# Mutating a minibinder against a Flammeovirga lipoyl-binding domain-containing protein

The target was a lipoyl-binding domain-containing protein from Flammeovirga.

Target sequence: MLNISVNDKVYSILKDKQSVVIDNKNYNIEYKETHPNVFNVNHEGQRYDIEILTADTSYKNVTLKINGKKVNLEAKSKLDQLLDQLGMNTKKGSQENLIKAPMPGKVLELLCKEGDQIEENENLIILEAMKMENILKAPMSGIIKKIDTAEGNSVDKGHVLIEIEKME

Starting binder: DEEVEEVVVVPVPLNGDPNRLAVIISIKYIKKGKTRYRIFLYKVDLDDDDDVDVSVDDGVEYYYNN

Predicted starting complex, target first:
């Protein structure tokens, strides 16, 4: 049995060939992969034809086709959801040359080094928190001025990880 | 690096509405010789008139050891 927490609600998922249990409710689901990335699903007389159109390597950004409708899926961290709810996930142009730990966690991977020229939205560091991988991206184009952490380090919320020097 | 062995996509209607789904994506993969799972749960509304933009709840990633 797999327990998944989304927005402070825990889903208990038990997957078998034809059943899925969510929150102690059984769902009888007939599931068949007819071709690679193409699935037929039947749930209580409701039929869903699903195709995976695109996916990144982590499957955190996926485009599906469900009964002919394209659906873009993006896995958001709990922090991203909180910022969206509070209206704080906006473009504030000040103080964004610093990448800080948004929560306590462990540095899994550094994707850049000091002196690197990087572009806006380029992946810089992967942080593990609450069994989730959080990719922190460049907020602007520039040069990596300083890296204040290392792979394997534990960091606290607000710890400065990477400093970027803006290029003019 | 990771090798993806299996991807399962399971739509589950919410509150009896065939157009409001909990979509579960389960990825079975091998990392460092061990089988692991990555599970995402998304909320999808098929009646949304926005093109490919769908409201998505946070995906939760779990690792299982065999």
């Amino acid at each position: 049995m797999l327990n998944i927490s989304v927005n402070d609600k825990v889903y208990s998922i038990l997957k078998d060939k034809q059943s899925v249990v969510i929150d102690n409710k059984n769902y009888n689901i007939e599931y068949k992969e007819t071709h690679p990335n193409v699935f037929n699903v039947n749930h209580e007389g409701q039929r869903y034809d699903i195709e995976i159109l695109t996916a990144d390597t982590s499957y955190k950004n996926v485009t599906l086709k469900i009964n002919g409708k394209k659906v873009n899926l993006e896995a958001k961290s709990k922090l991203d959801q909180l910022l969206d709810q509070l209206g704080m996930n906006t473009k504030k142009g000040s103080q964004e040359n610093l990448i800080k730990a948004p929560m306590p966690g462990k540095v899994l991977e550094l994707l850049c080094k000091e002196g690197d020229q990087i572009e806006e939205n380029e992946n810089l560091i992967i942080l593990e928190a609450m069994k989730m991988e959080n990719i922190l991206k460049a907020p602007m184009s520039g040069i990596i001025k300083k890296i204040d952490t290392a792979e394997g380090n534990s960091v606290d919320k607000g710890h400065v990880l990477i400093e970027i020097e803006k290029m003019e | 690096d990771e090798e993806v062995e299996e991807v399962v996509v399971v739509p589950v209607p919410l509150n009896g509405d065939p157009n409001r789904l909990a979509v579960i994506i389960s990825i079975k993969y091998i990392k460092k010789g061990k089988t692991r799972y990555r599970i995402f749960l998304y909320k999808v509304d098929l009646d949304d008139d926005d093109d490919v933009d769908v409201s998505v709840d946070d995906g939760v990633e779990y690792y299982y050891n065999n």

All structures here were computed, so every effect on binding is a prediction rather than a measurement.

## Design 1

The binder's Val7 went to Tyr, Ile25 to Met, Val52 to Ser and Val60 to Met. Val7, Ile25 and Val60 had rested against target Tyr59, Val62 and Val6, respectively, while Val52 shared a backbone hydrogen bond with target Asn72.

Predicted binding was reduced relative to the start, and the binder could not be placed reliably. The three larger side chains may have crowded sites suited to compact, branched residues.

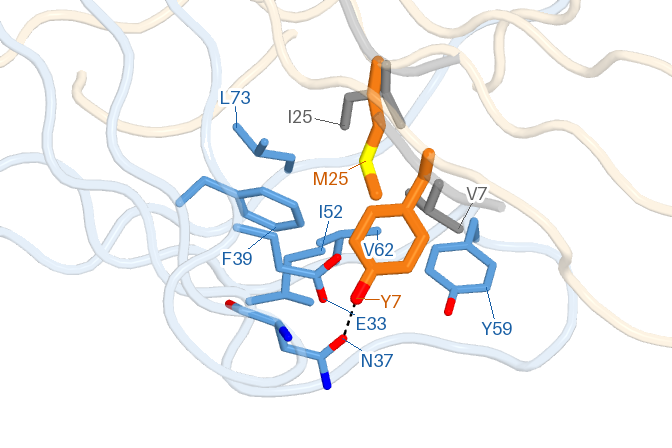
Val7 to Tyr and Ile25 to Met, with old side chains gray, new ones orange, and target residues including Tyr59 and Val62 blue. The close-ups each come from a single predicted structure, whose polar contacts are dashed; the text follows the consensus of the predictions, so the two can differ.

## Design 2

Again from the start, Phe40 changed to Leu, Tyr42 to His, Leu46 to Gln and Asp48 to Pro. The two aromatics had covered target Tyr59, Lys60 and Leu73 through Ala75. Leu46 had touched target Ile66, and both its backbone and that of Asp48 hydrogen-bonded to target Lys69.

This design was far less likely to bind, by the model. No trustworthy complex emerged, perhaps because hydrophobic cover shrank while proline distorted the loop.

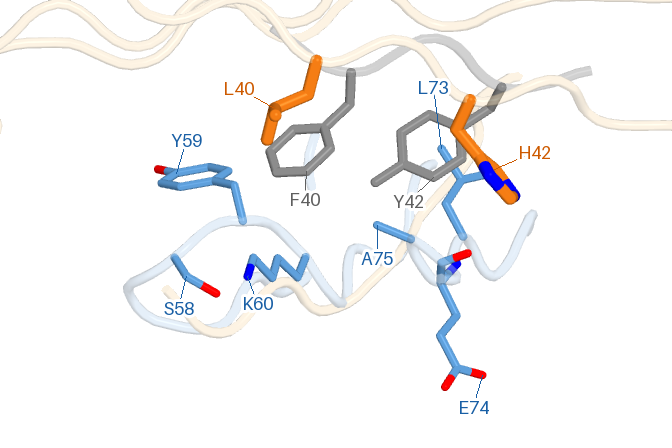
Tyr42 to His and Phe40 to Leu beside target Tyr59, Lys60, Leu73 and Ala75.

## Design 3

The mutations were Val10 to Phe, Ile25 to Pro, Leu46 to Ala and Tyr64 to Lys. Val10 had met target Ile29 and Tyr31, and the others target Val62, Ile66 and Leu2, respectively.

A much weaker binder was expected, and its placement was uncertain. Proline lacks the backbone NH used in strand pairing, making position 25 one plausible culprit.

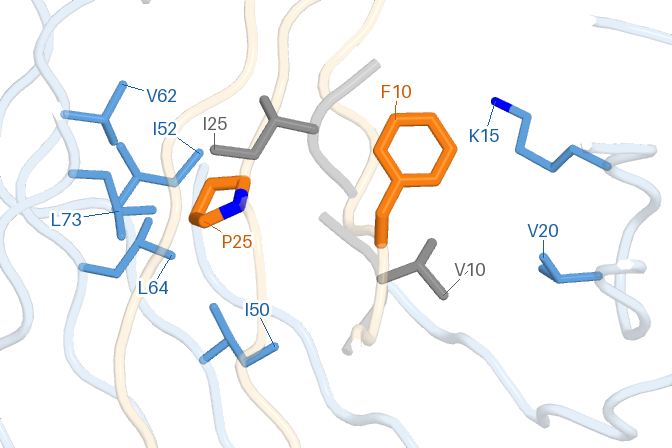
Val10 to Phe and Ile25 to Pro, with target Val20, Ile50, Val62 and Leu64.

## Design 4

Pro11 changed to Ala and Val52 to Pro. Pro11, in the first strand, had sat against target Val41, Tyr48 and Ile50; Val52, in a loop, had made the backbone bond to target Asn72.

The modelled interface improved, and this became the running best. Both new residues only grazed the target, but binder Val10 reached target Val41 and binder Asp49 formed a salt bridge with target Lys69. Binder Val12 lost target Ile22, and binder Tyr62 its hydrogen bond to target Ser5. Removing a strand proline or stiffening the loop could each explain the gain.

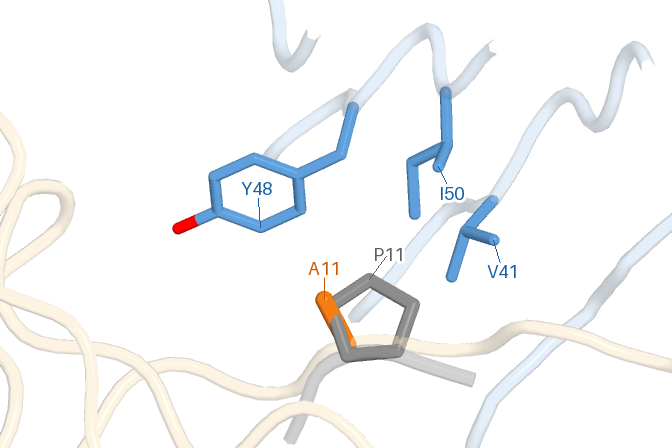
Pro11 to Ala beside target Val41, Tyr48 and Ile50.

## Design 5

Ala11 went to Ser and Gly59 to Pro. Ala11 had brushed target Ile29, Val41, Tyr48 and Ile50, while Gly59, in the fourth strand, had no consistent partner.

Predicted binding was essentially unchanged, and neither mutation was kept. Ser11 made the same light contacts and Pro59 stayed off the target, suggesting that a second small residue fit at position 11.

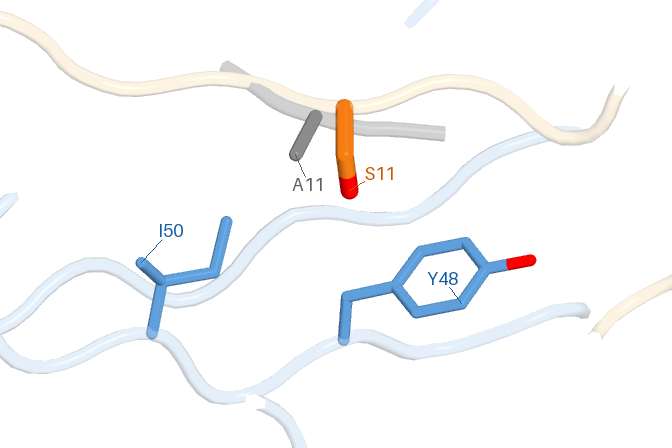
Ala11 to Ser near target Tyr48 and Ile50.

## Design 6

Leu21 changed to Pro and Val56 to Phe. Leu21 had leaned on target Tyr48 and Ile66, while Val56, in the fourth strand, had scarcely reached target Glu74 and Gln81.

The pair was predicted to be helpful and joined the running best. Phe56 lay against target Ala75, Lys76 and Gln81, and Pro21 retained target Tyr48. Among other shifts, binder Pro13 gained target Gln46, while binder positions 21 and 46 lost target Ile66. The ring probably filled space that valine could not, although its effect was not separated from the proline's.

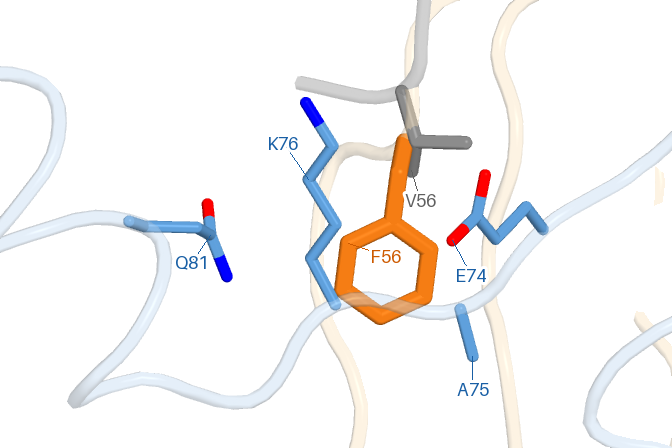
Val56 to Phe among target Glu74, Ala75, Lys76 and Gln81.

## Design 7

Val7 went to Ile, Pro21 to Lys, Phe56 to Trp and Val60 to Pro. In that order, they had contacted target Tyr59, Tyr48, the patch around Lys76, and Val6.

Predicted binding was sharply reduced, leaving no dependable contacts to inspect. Proline may have disrupted the fourth strand, or tryptophan may have overfilled its site.

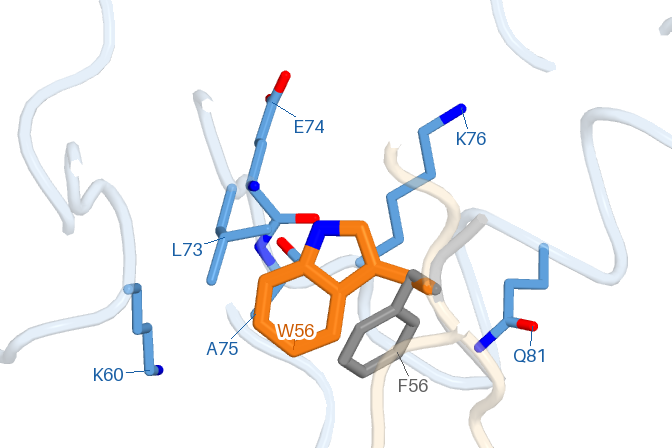
Phe56 to Trp near target Ala75, Lys76 and Gln81.

## Design 8

Glu2 changed to Tyr and Ala11 to Asp. Glu2 had skimmed target Thr57 and Ser58, and Ala11 by now rested on target Tyr48.

By the model, this variant was much less likely to bind, and it found no clear position. Aspartate seemed the likelier cause, since burying a charge near target Val41 and Ile50 would be costly, whereas neutral serine had been tolerated.

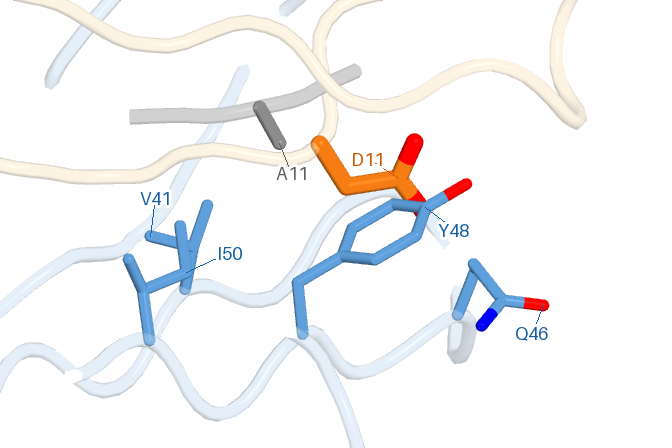
Ala11 to Asp with target Val41, Tyr48 and Ile50.

## Design 9

Val4 went to Ile and Ile27 to Val. Both had touched target Tyr59, from the first and second strands.

The swaps were predicted to be harmless but were not carried forward. Val27 held its contact, while Ile4 only brushed target Thr57. Binder Leu46 regained target Ile66, but binder Asp57 and Asp58 lost target Lys9 and Val6, respectively. Position 27 apparently did not need the extra carbon.

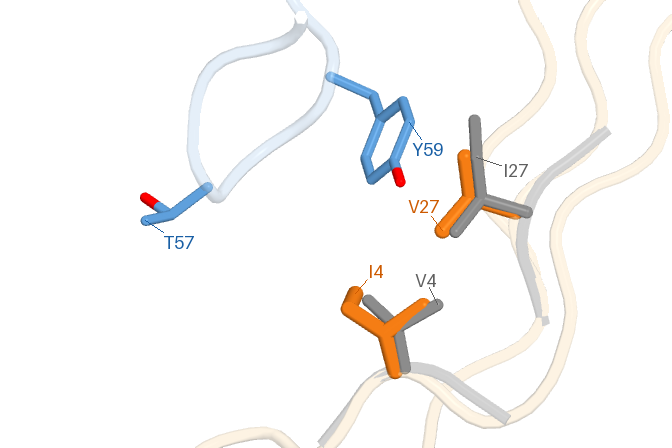
Val4 to Ile and Ile27 to Val beside target Thr57 and Tyr59.

## Design 10

The mutations were Pro13 to Trp, Pro18 to Tyr, Leu46 to Glu and Phe56 to Val. Between them, the prolines had engaged target His43, Gln46 and Tyr48. Leu46 had held target Lys69, and Phe56 the patch around target Lys76.

The combination was predicted to be very harmful and gave no reliable complex. Bulky rings may not have fit where the prolines sat, and valine probably gave up the reach of Phe56.

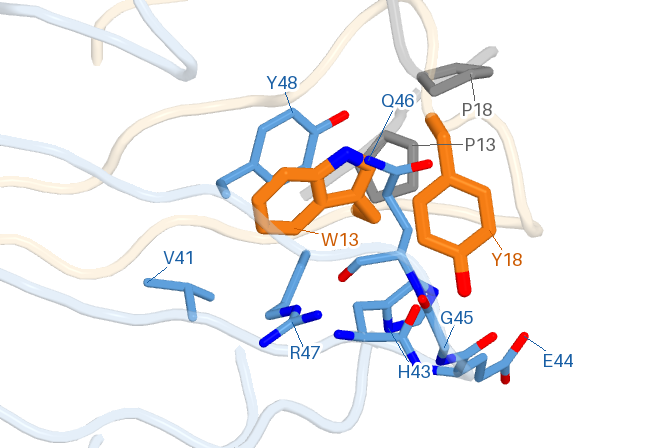
Pro13 to Trp and Pro18 to Tyr around target His43, Gln46 and Tyr48.

## Design 11

Tyr37 changed to Val and Asp58 to Ala. Tyr37 had lain against target Leu2; Asp58 had touched target Val6 and hydrogen-bonded to target Asn7.

Predicted binding stayed about level, so the running best stood. Val37 hardly reached target Leu2, and Ala58 met target Ala75 instead. Binder Phe40 and Leu46 recovered target Tyr59 and Ile66, possibly offsetting losses here and elsewhere.

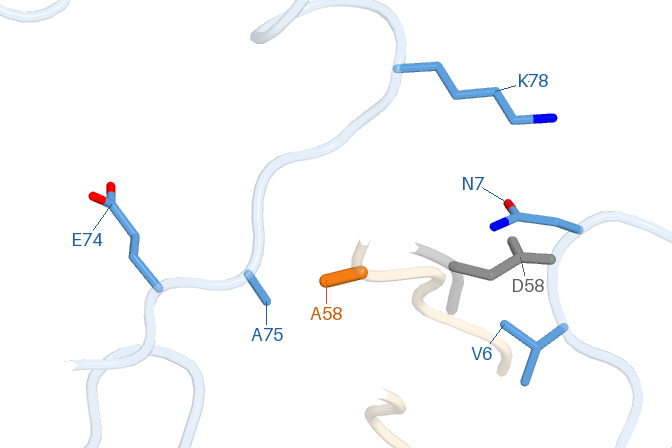
Asp58 to Ala with target Val6, Asn7 and Ala75.

## Design 12

Ala11 went to Leu, Pro13 to Ala, Phe40 to Glu and Leu41 to Glu. Ala11 had contacted target Tyr48, and Pro13 target His43 and Gln46. In the third strand, Phe40 had met target Lys60 and Ala75, and Leu41 target Tyr11 and Ile22.

The modelled interface deteriorated severely, with no credible arrangement remaining. Adjacent negative charges replacing hydrophobic contacts were a likely cause, though leucine may also have crowded position 11.

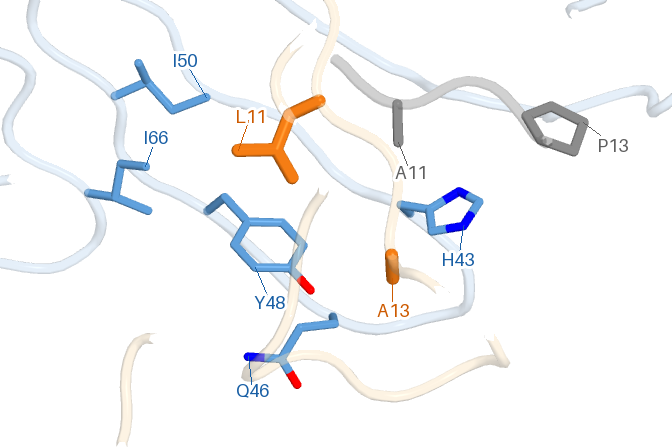
Ala11 to Leu and Pro13 to Ala near target His43, Gln46 and Tyr48.

## Design 13

Val4 changed to Ile and Glu6 to Ser. Val4 had touched target Tyr59, while Glu6 had no lasting contact.

The design was about as likely to bind as before, by the model, and was set aside. This time Ile4 kept target Tyr59, and Ser6 remained unengaged. Binder Glu61 gained a salt bridge to target Lys60 as binder Asp57 lost one to target Lys9, perhaps an even trade.

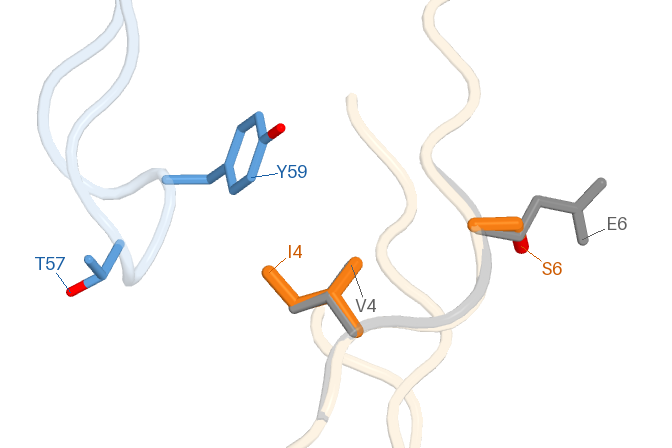
Val4 to Ile and Glu6 to Ser with target Thr57 and Tyr59.

## Design 14

Asp58 went to Ala and Glu61 to Asp. Asp58 had engaged target Val6 and Asn7, and Glu61 had glanced off target Lys60 and Glu133.

Predicted binding was effectively unchanged, and the running best stayed. Ala58 touched target Val6 without the hydrogen bond, and Asp61 had no stable partner. Together with design 11, this suggested that the bond to target Asn7 was dispensable.

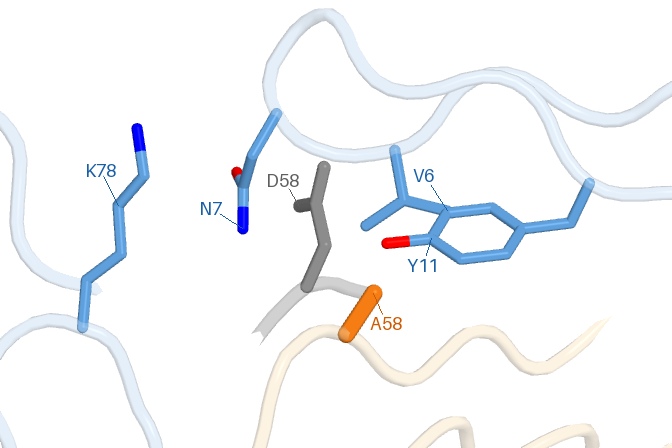
Asp58 to Ala beside target Val6, Asn7 and Tyr11.

## Design 15

Val4 changed to Ile, Lys43 to Arg, Pro52 to Val and Phe56 to Val. Lys43 had formed a salt bridge with target Asp23; the others had met target Tyr59, Val71 and the Lys76 patch, respectively.

This was expected to be a far weaker binder, and its position was unresolved. Since Ile4 had been tolerated twice, suspicion fell on undoing Pro52 and Phe56, although arginine could not be excluded.

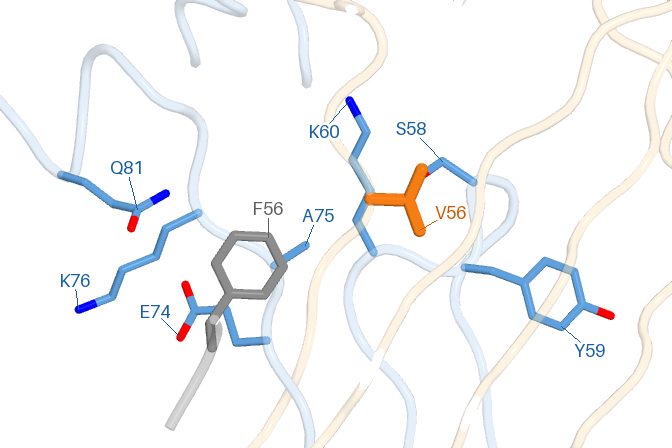
Phe56 to Val near target Ala75, Lys76 and Gln81.

## Design 16

Pro13 and Arg38 both went to Glu. Pro13 had nestled against target His43 and Gln46. Arg38 had hydrogen-bonded to the backbone of target Ser58 while lying against the similarly charged target Lys60.

Predicted binding fell steeply, and no convincing complex formed. Any attraction to target Lys60 was apparently outweighed, perhaps because glutamate could replace neither arginine's hydrogen-bond donors nor proline's rigid ring.

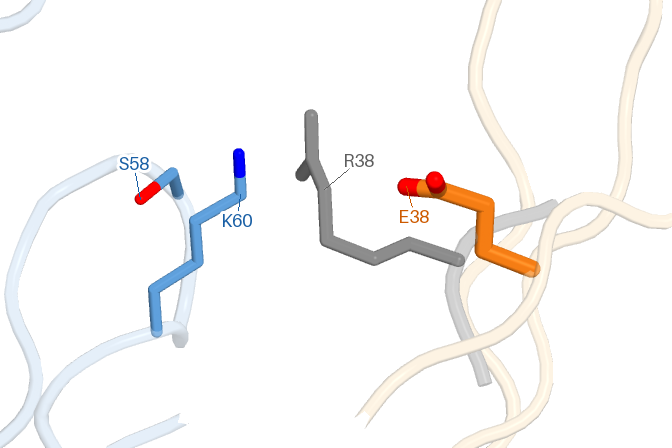
Arg38 to Glu beside target Ser58 and Lys60.

## Design 17

Ile27 and Tyr37 both changed to Val. They had rested on target Tyr59 and Leu2, respectively.

The pair was predicted to be harmless, and the running best was retained. Val27 preserved its contact, while Val37 only grazed target Leu2 and Ile4. As in design 11, the ring at position 37 seemed to contribute little.

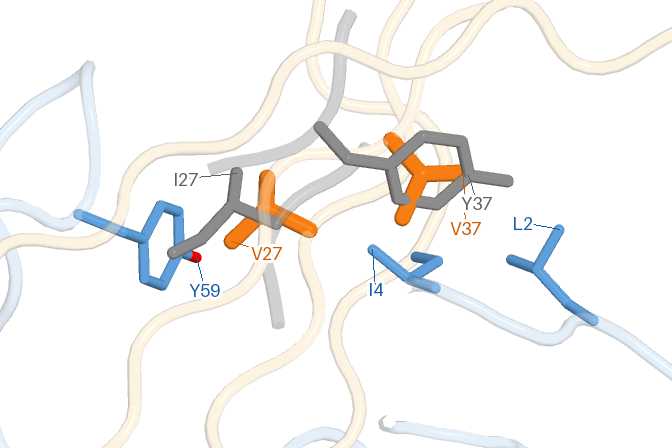
Tyr37 to Val and Ile27 to Val with target Leu2, Ile4 and Tyr59.

## Design 18

Ser26 went to His, Ile27 to Val, Asp47 to Ser and Asp57 to Val. Ser26 and Asp47 had lightly touched target Ile13 and Lys69, respectively. Ile27 had contacted target Tyr59, and Asp57 had formed a salt bridge with target Lys9.

Predicted binding was improved, making this the running best. His26 settled against target Ile13, Val27 and Ser47 kept their predecessors' contacts, and Val57 had no steady partner. Histidine's longer reach or valine's preference for strands may have helped despite the lost salt bridge, but no mutation was isolated.

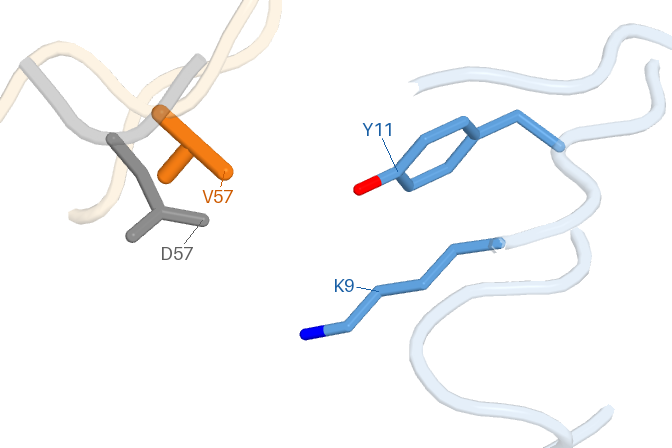
Asp57 to Val near target Lys9 and Tyr11.

## What the predictions favor

Design 18 was the overall best and was expected to be a far stronger binder than the start. It carried Ala11 and Pro52 from design 4, Pro21 and Phe56 from design 6, and its own His26, Val27, Ser47 and Val57.

Final binder: DEEVEEVVVVAVPLNGDPNRPAVIIHVKYIKKGKTRYRIFLYKVDLSDDDDPDVSFVDGVEYYYNN

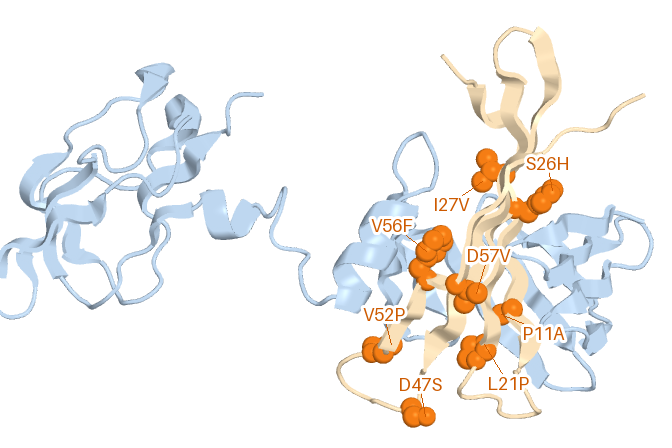
The final complex, with the target pale blue, the binder pale orange and side chains that differ from the start as orange spheres.

The predictions favor a broad, mostly hydrophobic interface on intact strands. In the binder's first strand, that means valines at 7 through 10, a small neutral residue at 11 against target Tyr48, and proline at 13 beside target His43 and Gln46. In the second, binder Ile25 and His26 meet target Val62 and Ile13.

Farther along, they favor keeping binder Arg38 as a donor to the backbone of target Ser58, large hydrophobic side chains at 40 through 42, and Leu46 against target Ile66 and Lys69. Binder Pro52 suits target Val71, and Phe56 spans target Ala75, Lys76 and Gln81. These preferences are inferred from grouped mutations. Binder positions 4, 6, 37, 58, 59 and 61 look more forgiving.

The predictions argue against combinations that put acids at binder positions 11, 13, 38, 40, 41 or 46, prolines at strand positions 25 or 60, or valine back at 56. Proline is best judged by site, since it was accommodated at 21, 52 and 59.